# Editing a minibinder against the Nudix hydrolase NudL

The target is the Nudix hydrolase domain of NudL, an uncharacterized protein from Yersinia enterocolitica serotype O:8 / biotype 1B.

Target sequence: SHHAAVLIPIVCRPEPTLLLTRRSDHLRKHAGQVAFPGGKADPQDSSLIETALREAEEEVAIPASAVHVLGQLAPLDSSSGFQVTPIVGLVPDNITFHGNEEEVAGLFEIPLYEALRLSRYYWLDIHRGGVN

Starting binder sequence: SKNEKAIRKMAEIVLKSVENGEDGDANKLAKELQKVFKEYGADDDMIYVIFILLAVYLVYPREKKKKILKEFLEEL

Predicted structure:
Amino acid sequence: SHHAAVLIPIVCRPEPTLLLTRRSDHLRKHAGQVAFPGGKADPQDSSLIETALREAEEEVAIPASAVHVLGQLAPLDSSSGFQVTPIVGLVPDNITFHGNEEEVAGLFEIPLYEALRLSRYYWLDIHRGGVN
Amino acid sequence: SKNEKAIRKMAEIVLKSVENGEDGDANKLAKELQKVFKEYGADDDMIYVIFILLAVYLVYPREKKKKILKEFLEEL
């Protein structure tokens, strides 16, 4: 199966933020790349929502039960043959996030208001150096 | 660049959807953005721009998402 899901975690601060990860250095193929939490569907998952929430709990310690899902959106096809299904979820502002150090070099939040501008400046240039 | 052209077109599509008062059909919007992404040959590593656009669309009130999208397009 080539199905993956990501959580787009919107933290419900007075100004909403996106919670993002930076990939760990010992994952050298994608080292330093910014990502949403997520991963491949597991045969035991009952839905892609479950996939996204399970992976987010493992990677950044958001309890699955704390997430209010706003929507499961149409999957996006990658050139690698994976389908990635985005799950948009609201996360309360009282959750303490912890990164799984084996997979995540860091966690950070970007105000949602700023995220488009920053995506254009920072994330667009990361892959020109052959990080993929 | 292909990536910049795709991003501009995607943001324009989202803004037009908001201005037209569409019923908040994020799935229809997601399909349309994916179509542009593929049509312009944008790199897979730009996929998260689609996710951010959809988050803005879903989270903010109409007037605020219009402002965010207009400011973004002006800075391109």
């Amino acid at each position: 199966s080539h199905h993956a899901a990501v959580l787009i975690p919107i933290v419900c601060r007075p100004e909403p933020t996106l919670l993002l990860t930076r990939r760990s250095d010992h994952l050298r193929k994608h080292a330093g790349q910014v990502a949403f939490p997520g991963g491949k569907a597991d045969p035991q998952d009952s839905s892609l929502i479950e996939t996204a929430l399970r992976e987010a709990e493992e990677e950044v310690a958001i309890p699955a039960s704390a997430v209010h899902v706003l929507g499961q959106l149409a999957p996006l096809d990658s050139s690698s043959g994976f389908q990635v299904t985005p799950i948009v979820g609201l996360v309360p502002d009282n959750i303490t996030f912890h990164g799984n150090e084996e997979e995540v070099a860091g966690l950070f939040e970007i105000p949602l208001y700023e995220a488009l501008r920053l995506s254009r400046y920072y994330w667009l240039d990361i892959h020109r150096g052959g990080v993929n | 660049s292909k990536n910049e052209k795709a991003i501009r077109k995607m943001a324009e599509i989202v803004l037009k959807s908001v201005e037209n008062g569409e019923d908040g059909d994020a799935n229809k919007l997601a399909k349309e953005l994916q179509k542009v992404f593929k049509e312009y040959g944008a790199d897979d590593d730009m996929i998260y721009v689609i996710f951010i656009l959809l988050a803005v669309y879903l989270v903010y009130p109409r007037e605020k998402k219009k402002k965010i999208l207009k400011e973004f397009l002006e800075e391109l």

All structures and outcomes described here are computed rather than measured, so they are plausible but unverified predictions.

## The binder's helix 4 and its surroundings

Round 1 applies Ala30Leu in helix 2, and Glu71Met and Phe72Asp in helix 4, to the starting design, our first incumbent. Should these edits be made, recognition of the target is predicted to continue essentially unaltered.

The binder's Phe72 lies against target Leu116, Arg117 and Arg120, whereas the shorter aspartate keeps only Leu116. Binder Leu30 settles against target Leu73 and Leu76, and position 71 has no lasting contact either way. Packing gained in one place may offset packing lost in another. The edits are not kept.

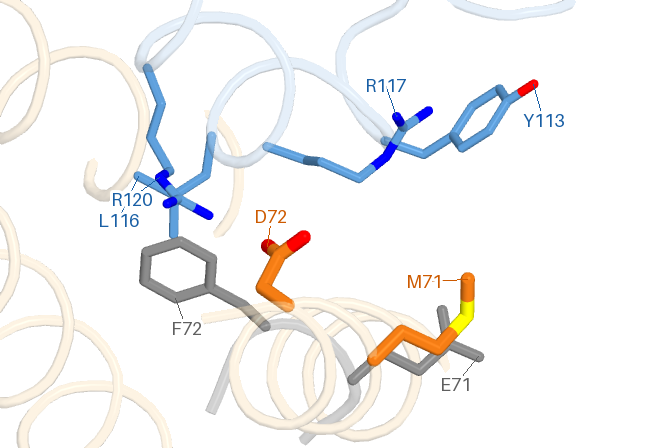
Phe72Asp and Glu71Met, with old side chains in gray and new ones in orange, beside target Tyr113, Leu116, Arg117 and Arg120 in blue. The close-ups each come from a single predicted structure, whose polar contacts are dashed; the text follows the consensus of the predictions, so the two can differ.

Round 2 combines Ile68Met, Glu71Ile and Glu75Trp in helix 4. In this variant, the binder is expected to hold the target far more loosely.

Binder Met68 still meets target Tyr113, which Ile71 only grazes. The tryptophan spreads over target Tyr113, Arg117 and Arg120, and its backbone hydrogen bond moves from Arg120 to Tyr121. Nearby, binder Tyr60 loses its hydrogen bond to the target's Tyr113 backbone, so the added bulk may disturb the local fit. The incumbent stays.

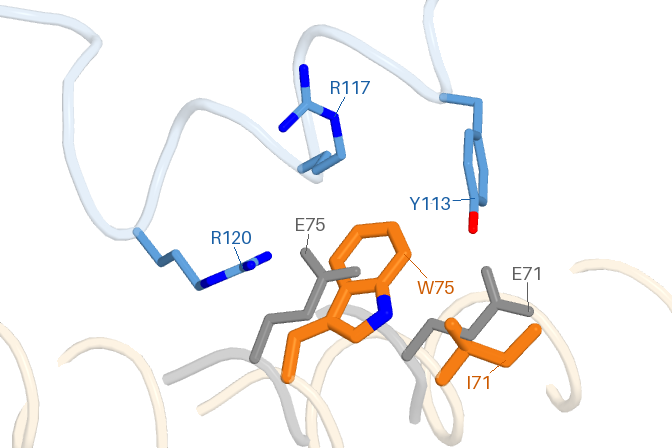
Glu75Trp and Glu71Ile beside target Tyr113, Arg117 and Arg120.

## Helix 3 and the target's hydrophobic face

Round 3 makes Ile50Leu, Phe51Ile and Val56Phe in helix 3. Once they are made, the modelled interaction is severely undermined.

Binder Leu50 retains target Leu76, and Ile51 reaches target Ile8, Phe36, Leu76 and Pro86 just as phenylalanine does. Binder position 56 switches from target Leu112 to Leu116, while helix 2 loses contacts with target Ala74. These modest shifts do not explain so large a loss, and the edits are discarded.

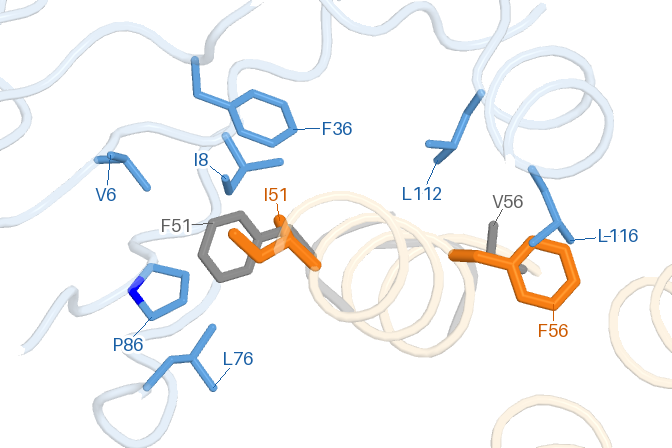
Phe51Ile and Val56Phe among target Ile8, Phe36, Leu76, Pro86, Leu112 and Leu116.

Round 4 changes the start of helix 3 with Asp44Ser, Asp45Lys and Tyr48Asn. When binding is computed for this variant, the result is a loss relative to the incumbent.

Binder Asp44 hydrogen-bonds to both the backbone and side chain of target Ser79, which serine hardly reaches. Binder Lys45 trades a hydrogen bond with target His127 for contact with Trp123, and Asn48 leaves target Ser119 to bond with the Leu124 backbone. The new bond may not repay those surrendered. Nothing is carried forward.

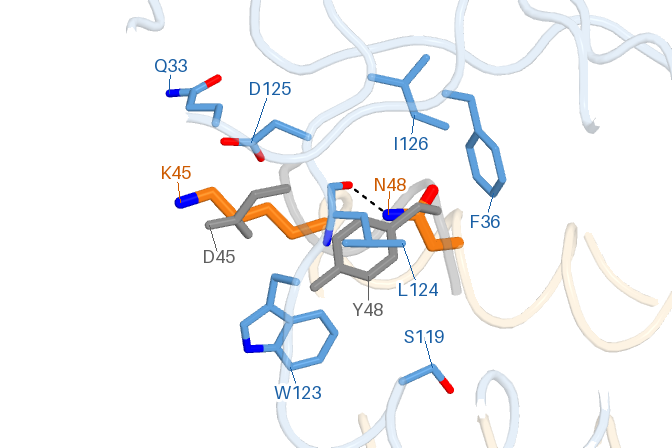
Tyr48Asn and Asp45Lys near target Ser119, Trp123, Leu124 and Ile126.

Round 5 tries Asp44Tyr, Phe51Val and Ile52Trp. Should these edits be made, recognition is predicted to deteriorate sharply.

The binder can no longer be placed reliably, so its new contacts are unknown. The edits remove the carboxylate that bonds to target Ser79, shrink the side chain facing target Ile8 and Phe36, and enlarge the one against target Ala115 and Leu116. Any of these could contribute. The incumbent stands.

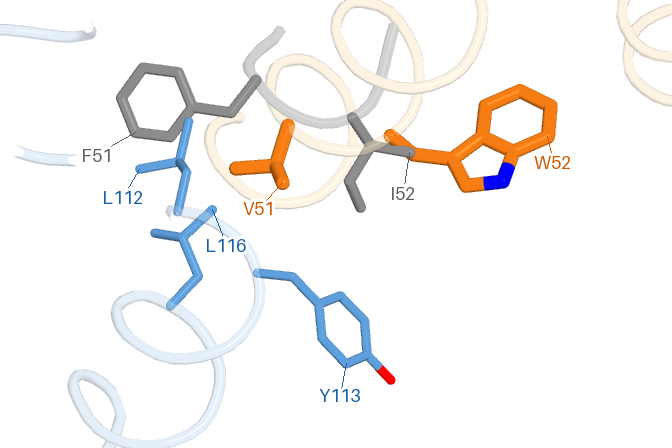
Phe51Val and Ile52Trp, with the old binder overlaid on the new pose, near target Leu112, Tyr113 and Leu116.

Round 6 joins Asn27Ser in helix 2 to Asp45Met and Val59Met in helix 3. With this variant in place, the binder is expected to bind much more loosely.

Binder Ser27 lacks the asparagine's hydrogen bond to the target's Ala74 backbone here, and Met45 gives up target His127 for Gln33, Tyr122 and Trp123. Binder Met59 keeps target Ile10 and Leu112 but exchanges Pro16 for Leu90, and binder Tyr60 also leaves that proline. Either lost hydrogen bonds or altered packing could be responsible. The set is dropped.

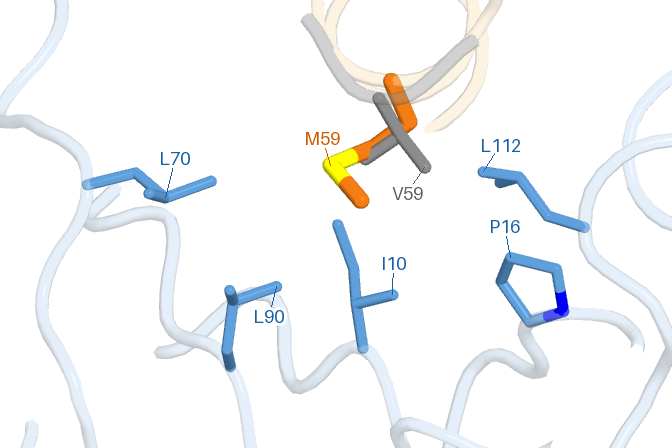
Val59Met among target Ile10, Pro16, Leu70, Leu90 and Leu112.

Round 7 introduces Tyr48Ile and Val59Ile in helix 3, with Ile68Trp in helix 4. Once they are made, the predicted interaction is weakened.

Binder Ile48 moves from target Ser119 to Val34, Ala35, Phe36 and Trp123, and Trp68 adds a hydrogen bond to the target's Tyr113 backbone. However, binder Ile59 loses target Pro16, and binder Tyr60 loses its bond to target Glu15. As in round 6, a larger residue 59 accompanies poorer contact with this target loop, though neither round isolates it. The incumbent remains.

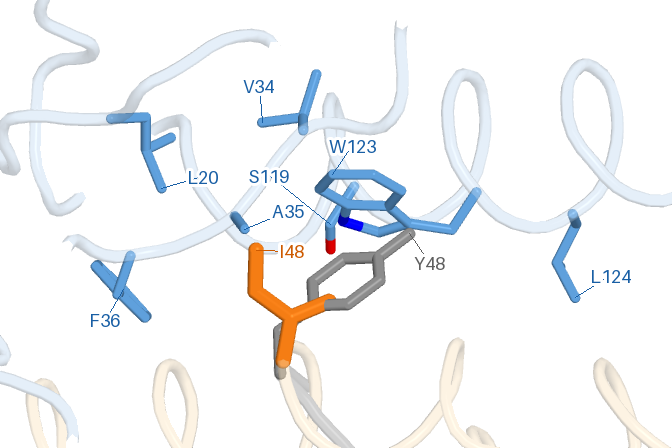
Tyr48Ile near target Val34, Ala35, Phe36, Ser119 and Trp123.

## Helix 2 and the stretch around target Asp77

Round 8 makes a single edit in helix 2, Phe37Lys. Binding is modelled for this variant, and the result is a gain over the incumbent.

The phenylalanine has no stable target contact, and the lysine only brushes target Asp77, whose negative charge may attract it. Helix 3 also adjusts: binder Ile47 gains target Ser78, Phe51 gains target Val84, and Ile52 gains target Trp123, while Tyr48 leaves target Ser119. The benefit belongs to this edit, although it may be partly indirect. Lys37 is carried forward.

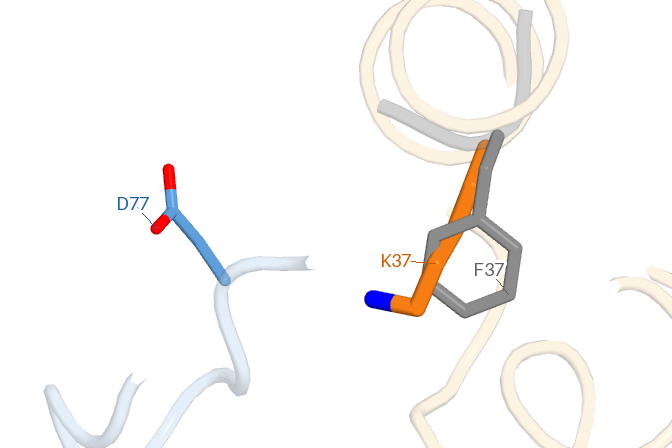
Phe37Lys beside target Asp77.

Round 9 adds Lys31Arg and Gln34Asn in helix 2, with Tyr48Leu in helix 3. Should these edits be made, recognition is predicted to improve.

Binder Arg31 rests on target Ala74 as the lysine does. Binder Asn34 keeps a hydrogen bond to the target's Asp77 backbone and adds one to its side chain, and binder Lys37 now bonds to that backbone too. The new leucine retains target Phe36 and Trp123 while exchanging Ala35 for Val34. Both the polar network and the nonpolar fit may help. This variant becomes the incumbent.

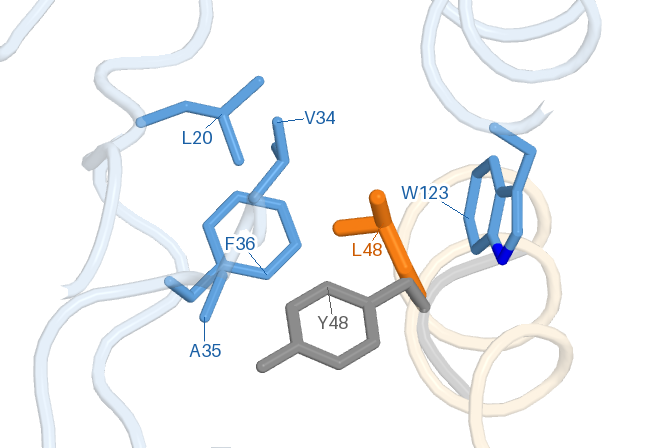
Tyr48Leu among target Leu20, Val34, Ala35, Phe36 and Trp123.

Round 10 revisits Asn27Ser, now with Val56Ile and Leu58Ile in helix 3. Once this variant is adopted, the binder is expected to bind slightly more tightly.

This time binder Ser27 preserves the hydrogen bond to the target's Ala74 backbone and also touches Leu73, so the same edit behaves differently in different company. Binder Ile56 spans target Leu112 and Leu116, where valine reaches only Leu112, and Ile58 stays on target Val88. A little extra packing could account for the small gain. All three edits are kept.

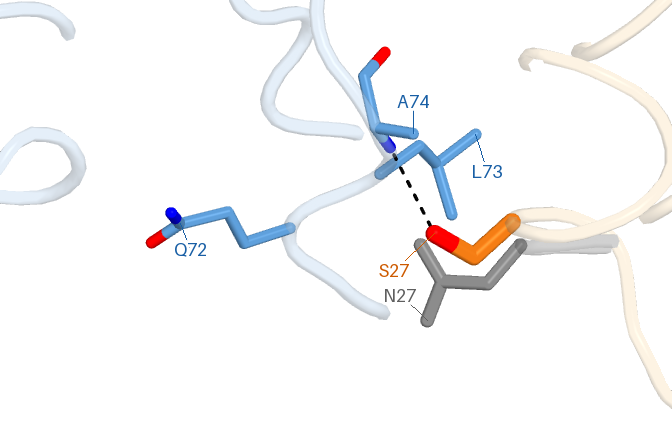
Asn27Ser beside target Gln72, Leu73 and Ala74.

## The hydrophobic center and its rim

Round 11 tests Phe51Gln in helix 3, with Glu71Asp and Phe72Tyr in helix 4. Once they are made, the modelled interaction is preserved at about the incumbent's level.

Binder Gln51 keeps target Ile8 and Phe36 but loses Val6, Leu76, Val84 and Pro86. The edited helix 4 positions keep their partners, and binder Asp45 gains a hydrogen bond to target Trp123. The contacts do not readily explain why shedding so much packing costs so little. The incumbent is retained.

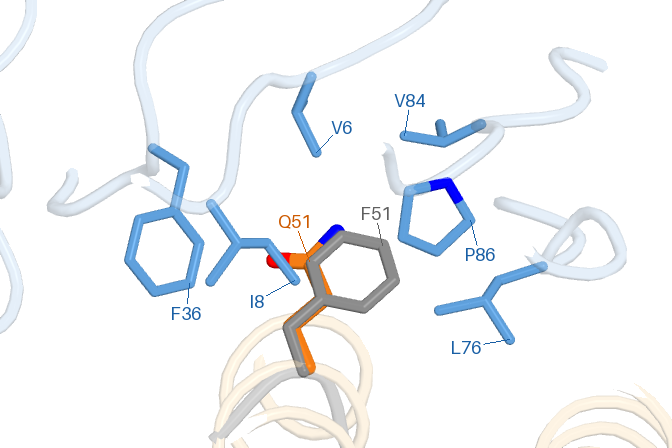
Phe51Gln among target Val6, Ile8, Phe36, Leu76, Val84 and Pro86.

Round 12 combines Asn3Asp in helix 1 with two reversions, Ser27Asn and Asn34Gln. When binding is computed, the result is approximate parity with the incumbent.

Binder position 3 lets go of target Trp123, while position 27 keeps the same partners. Binder Gln34 bonds to the backbone of target Pro75 and Asp77 but no longer to the Asp77 side chain, and binder Lys37 loses its bond there. This stretch appears to accept alternative hydrogen-bond arrangements. The edits are not kept.

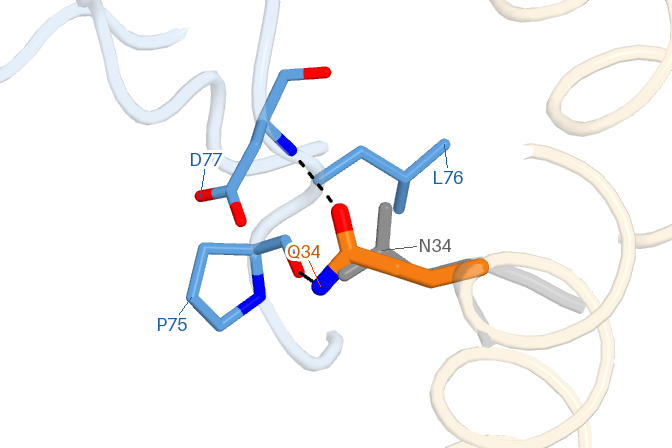
Asn34Gln beside target Pro75, Leu76 and Asp77.

Round 13 places Leu48Thr, Ala55Leu and Ile56Tyr along helix 3. Should these edits be made, recognition is predicted to remain much the same.

Binder Leu55 presses against target Ile10, Leu18, Val88 and Leu112, a patch that alanine scarcely reaches. The tyrosine adds hydrogen bonds to the target's helical backbone, and the threonine keeps target Phe36 while swapping Val34 for Trp123. Meanwhile, binder Ser27 loses target Leu73 and Ala74, which may cancel the gains. The incumbent stays.

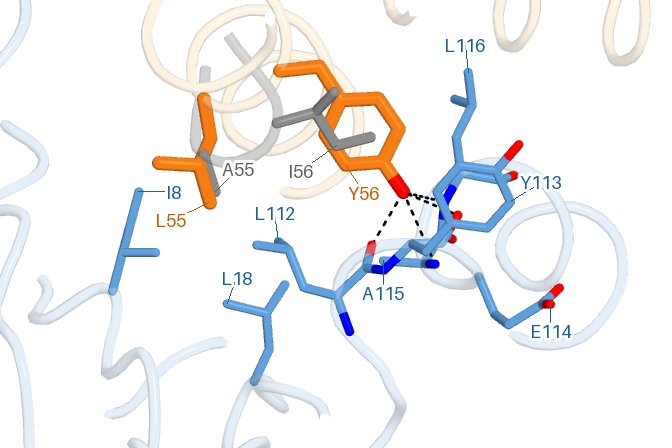
Ile56Tyr and Ala55Leu near target Ile8, Leu18, Leu112, Tyr113, Ala115 and Leu116.

Round 14 makes Ala55Tyr alone. In this variant, the binder is expected to bind far more loosely.

The alanine faces target Ile8, Ile10, Leu18 and Leu112, and with tyrosine no dependable binding arrangement emerges. Since leucine is accommodated in round 13, the likely problem is fitting a long, rigid ring and its hydroxyl into a limited nonpolar space. The edit is rejected.

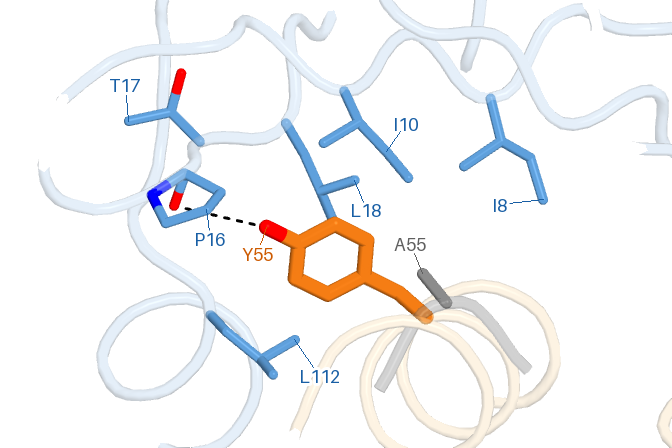
Ala55Tyr near target Ile8, Ile10, Pro16, Leu18 and Leu112.

Round 15 makes Glu74Ser in helix 4. Once it is made, the predicted interaction is essentially preserved.

Neither side chain maintains contact with the target, which probably explains the indifference. Elsewhere, binder Asp43 gains a salt bridge to target Arg128, while binder Asp45 and Met46 leave target Trp123. The incumbent keeps its glutamate.

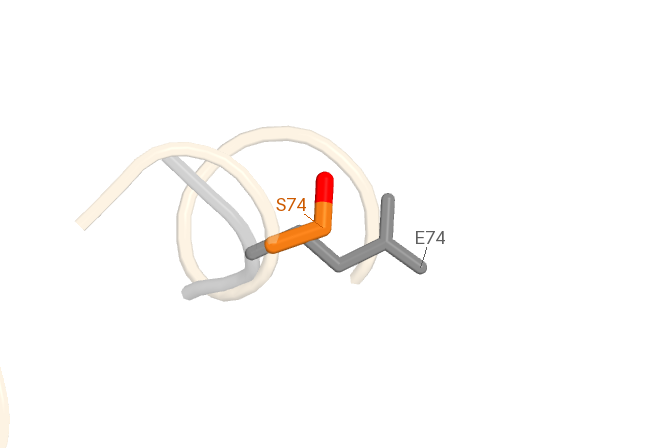
Glu74Ser, with no target residue near enough to be drawn.

## The whole interface

The best design is the incumbent from round 10, predicted to bind far better than the starting design. It carries Asn27Ser, Lys31Arg, Gln34Asn, Phe37Lys, Tyr48Leu, Val56Ile and Leu58Ile.

Final binder sequence: SKNEKAIRKMAEIVLKSVENGEDGDASKLARELNKVKKEYGADDDMILVIFILLAIYIVYPREKKKKILKEFLEEL

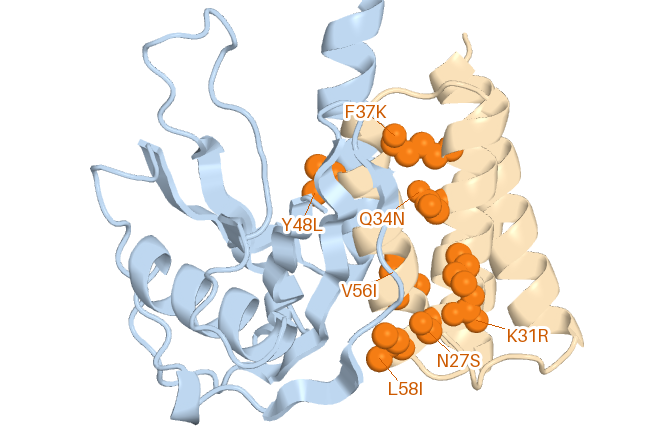
The final complex, with the target in pale blue, the binder in pale orange and the side chains that differ from the start as orange spheres.

The predictions favor a hydrophobic helix 3 flanked by polar contacts. Binder Leu48 meets target Val34 and Phe36, Phe51 occupies the patch around target Ile8 and Leu76, and Ile52, Ile56, Ile58 and Val59 cover target Ile10, Val88, Leu112 and Leu116. Binder Tyr60, Ile68 and Phe72 extend the packing along the target helix from Tyr113 to Arg120. Positions 51 and 72 nevertheless tolerate polar replacements in some combinations.

On the polar side, the predictions favor lysine at binder position 37, the only gain traced to a single edit, and an amide at 34, both beside target Asp77. They accept serine or asparagine at 27 to bond with the target's Ala74 backbone, and suggest keeping aspartate at 44 for target Ser79.

The clearest thing to avoid is tyrosine at binder position 55. Combinations that replace binder Asp44, Asp45, Val59 or Ile68 also fare poorly, although individual blame is uncertain. Large side chains often add local contacts while others disappear elsewhere, so the predictions favor modest changes in size that preserve the surrounding hydrogen bonds.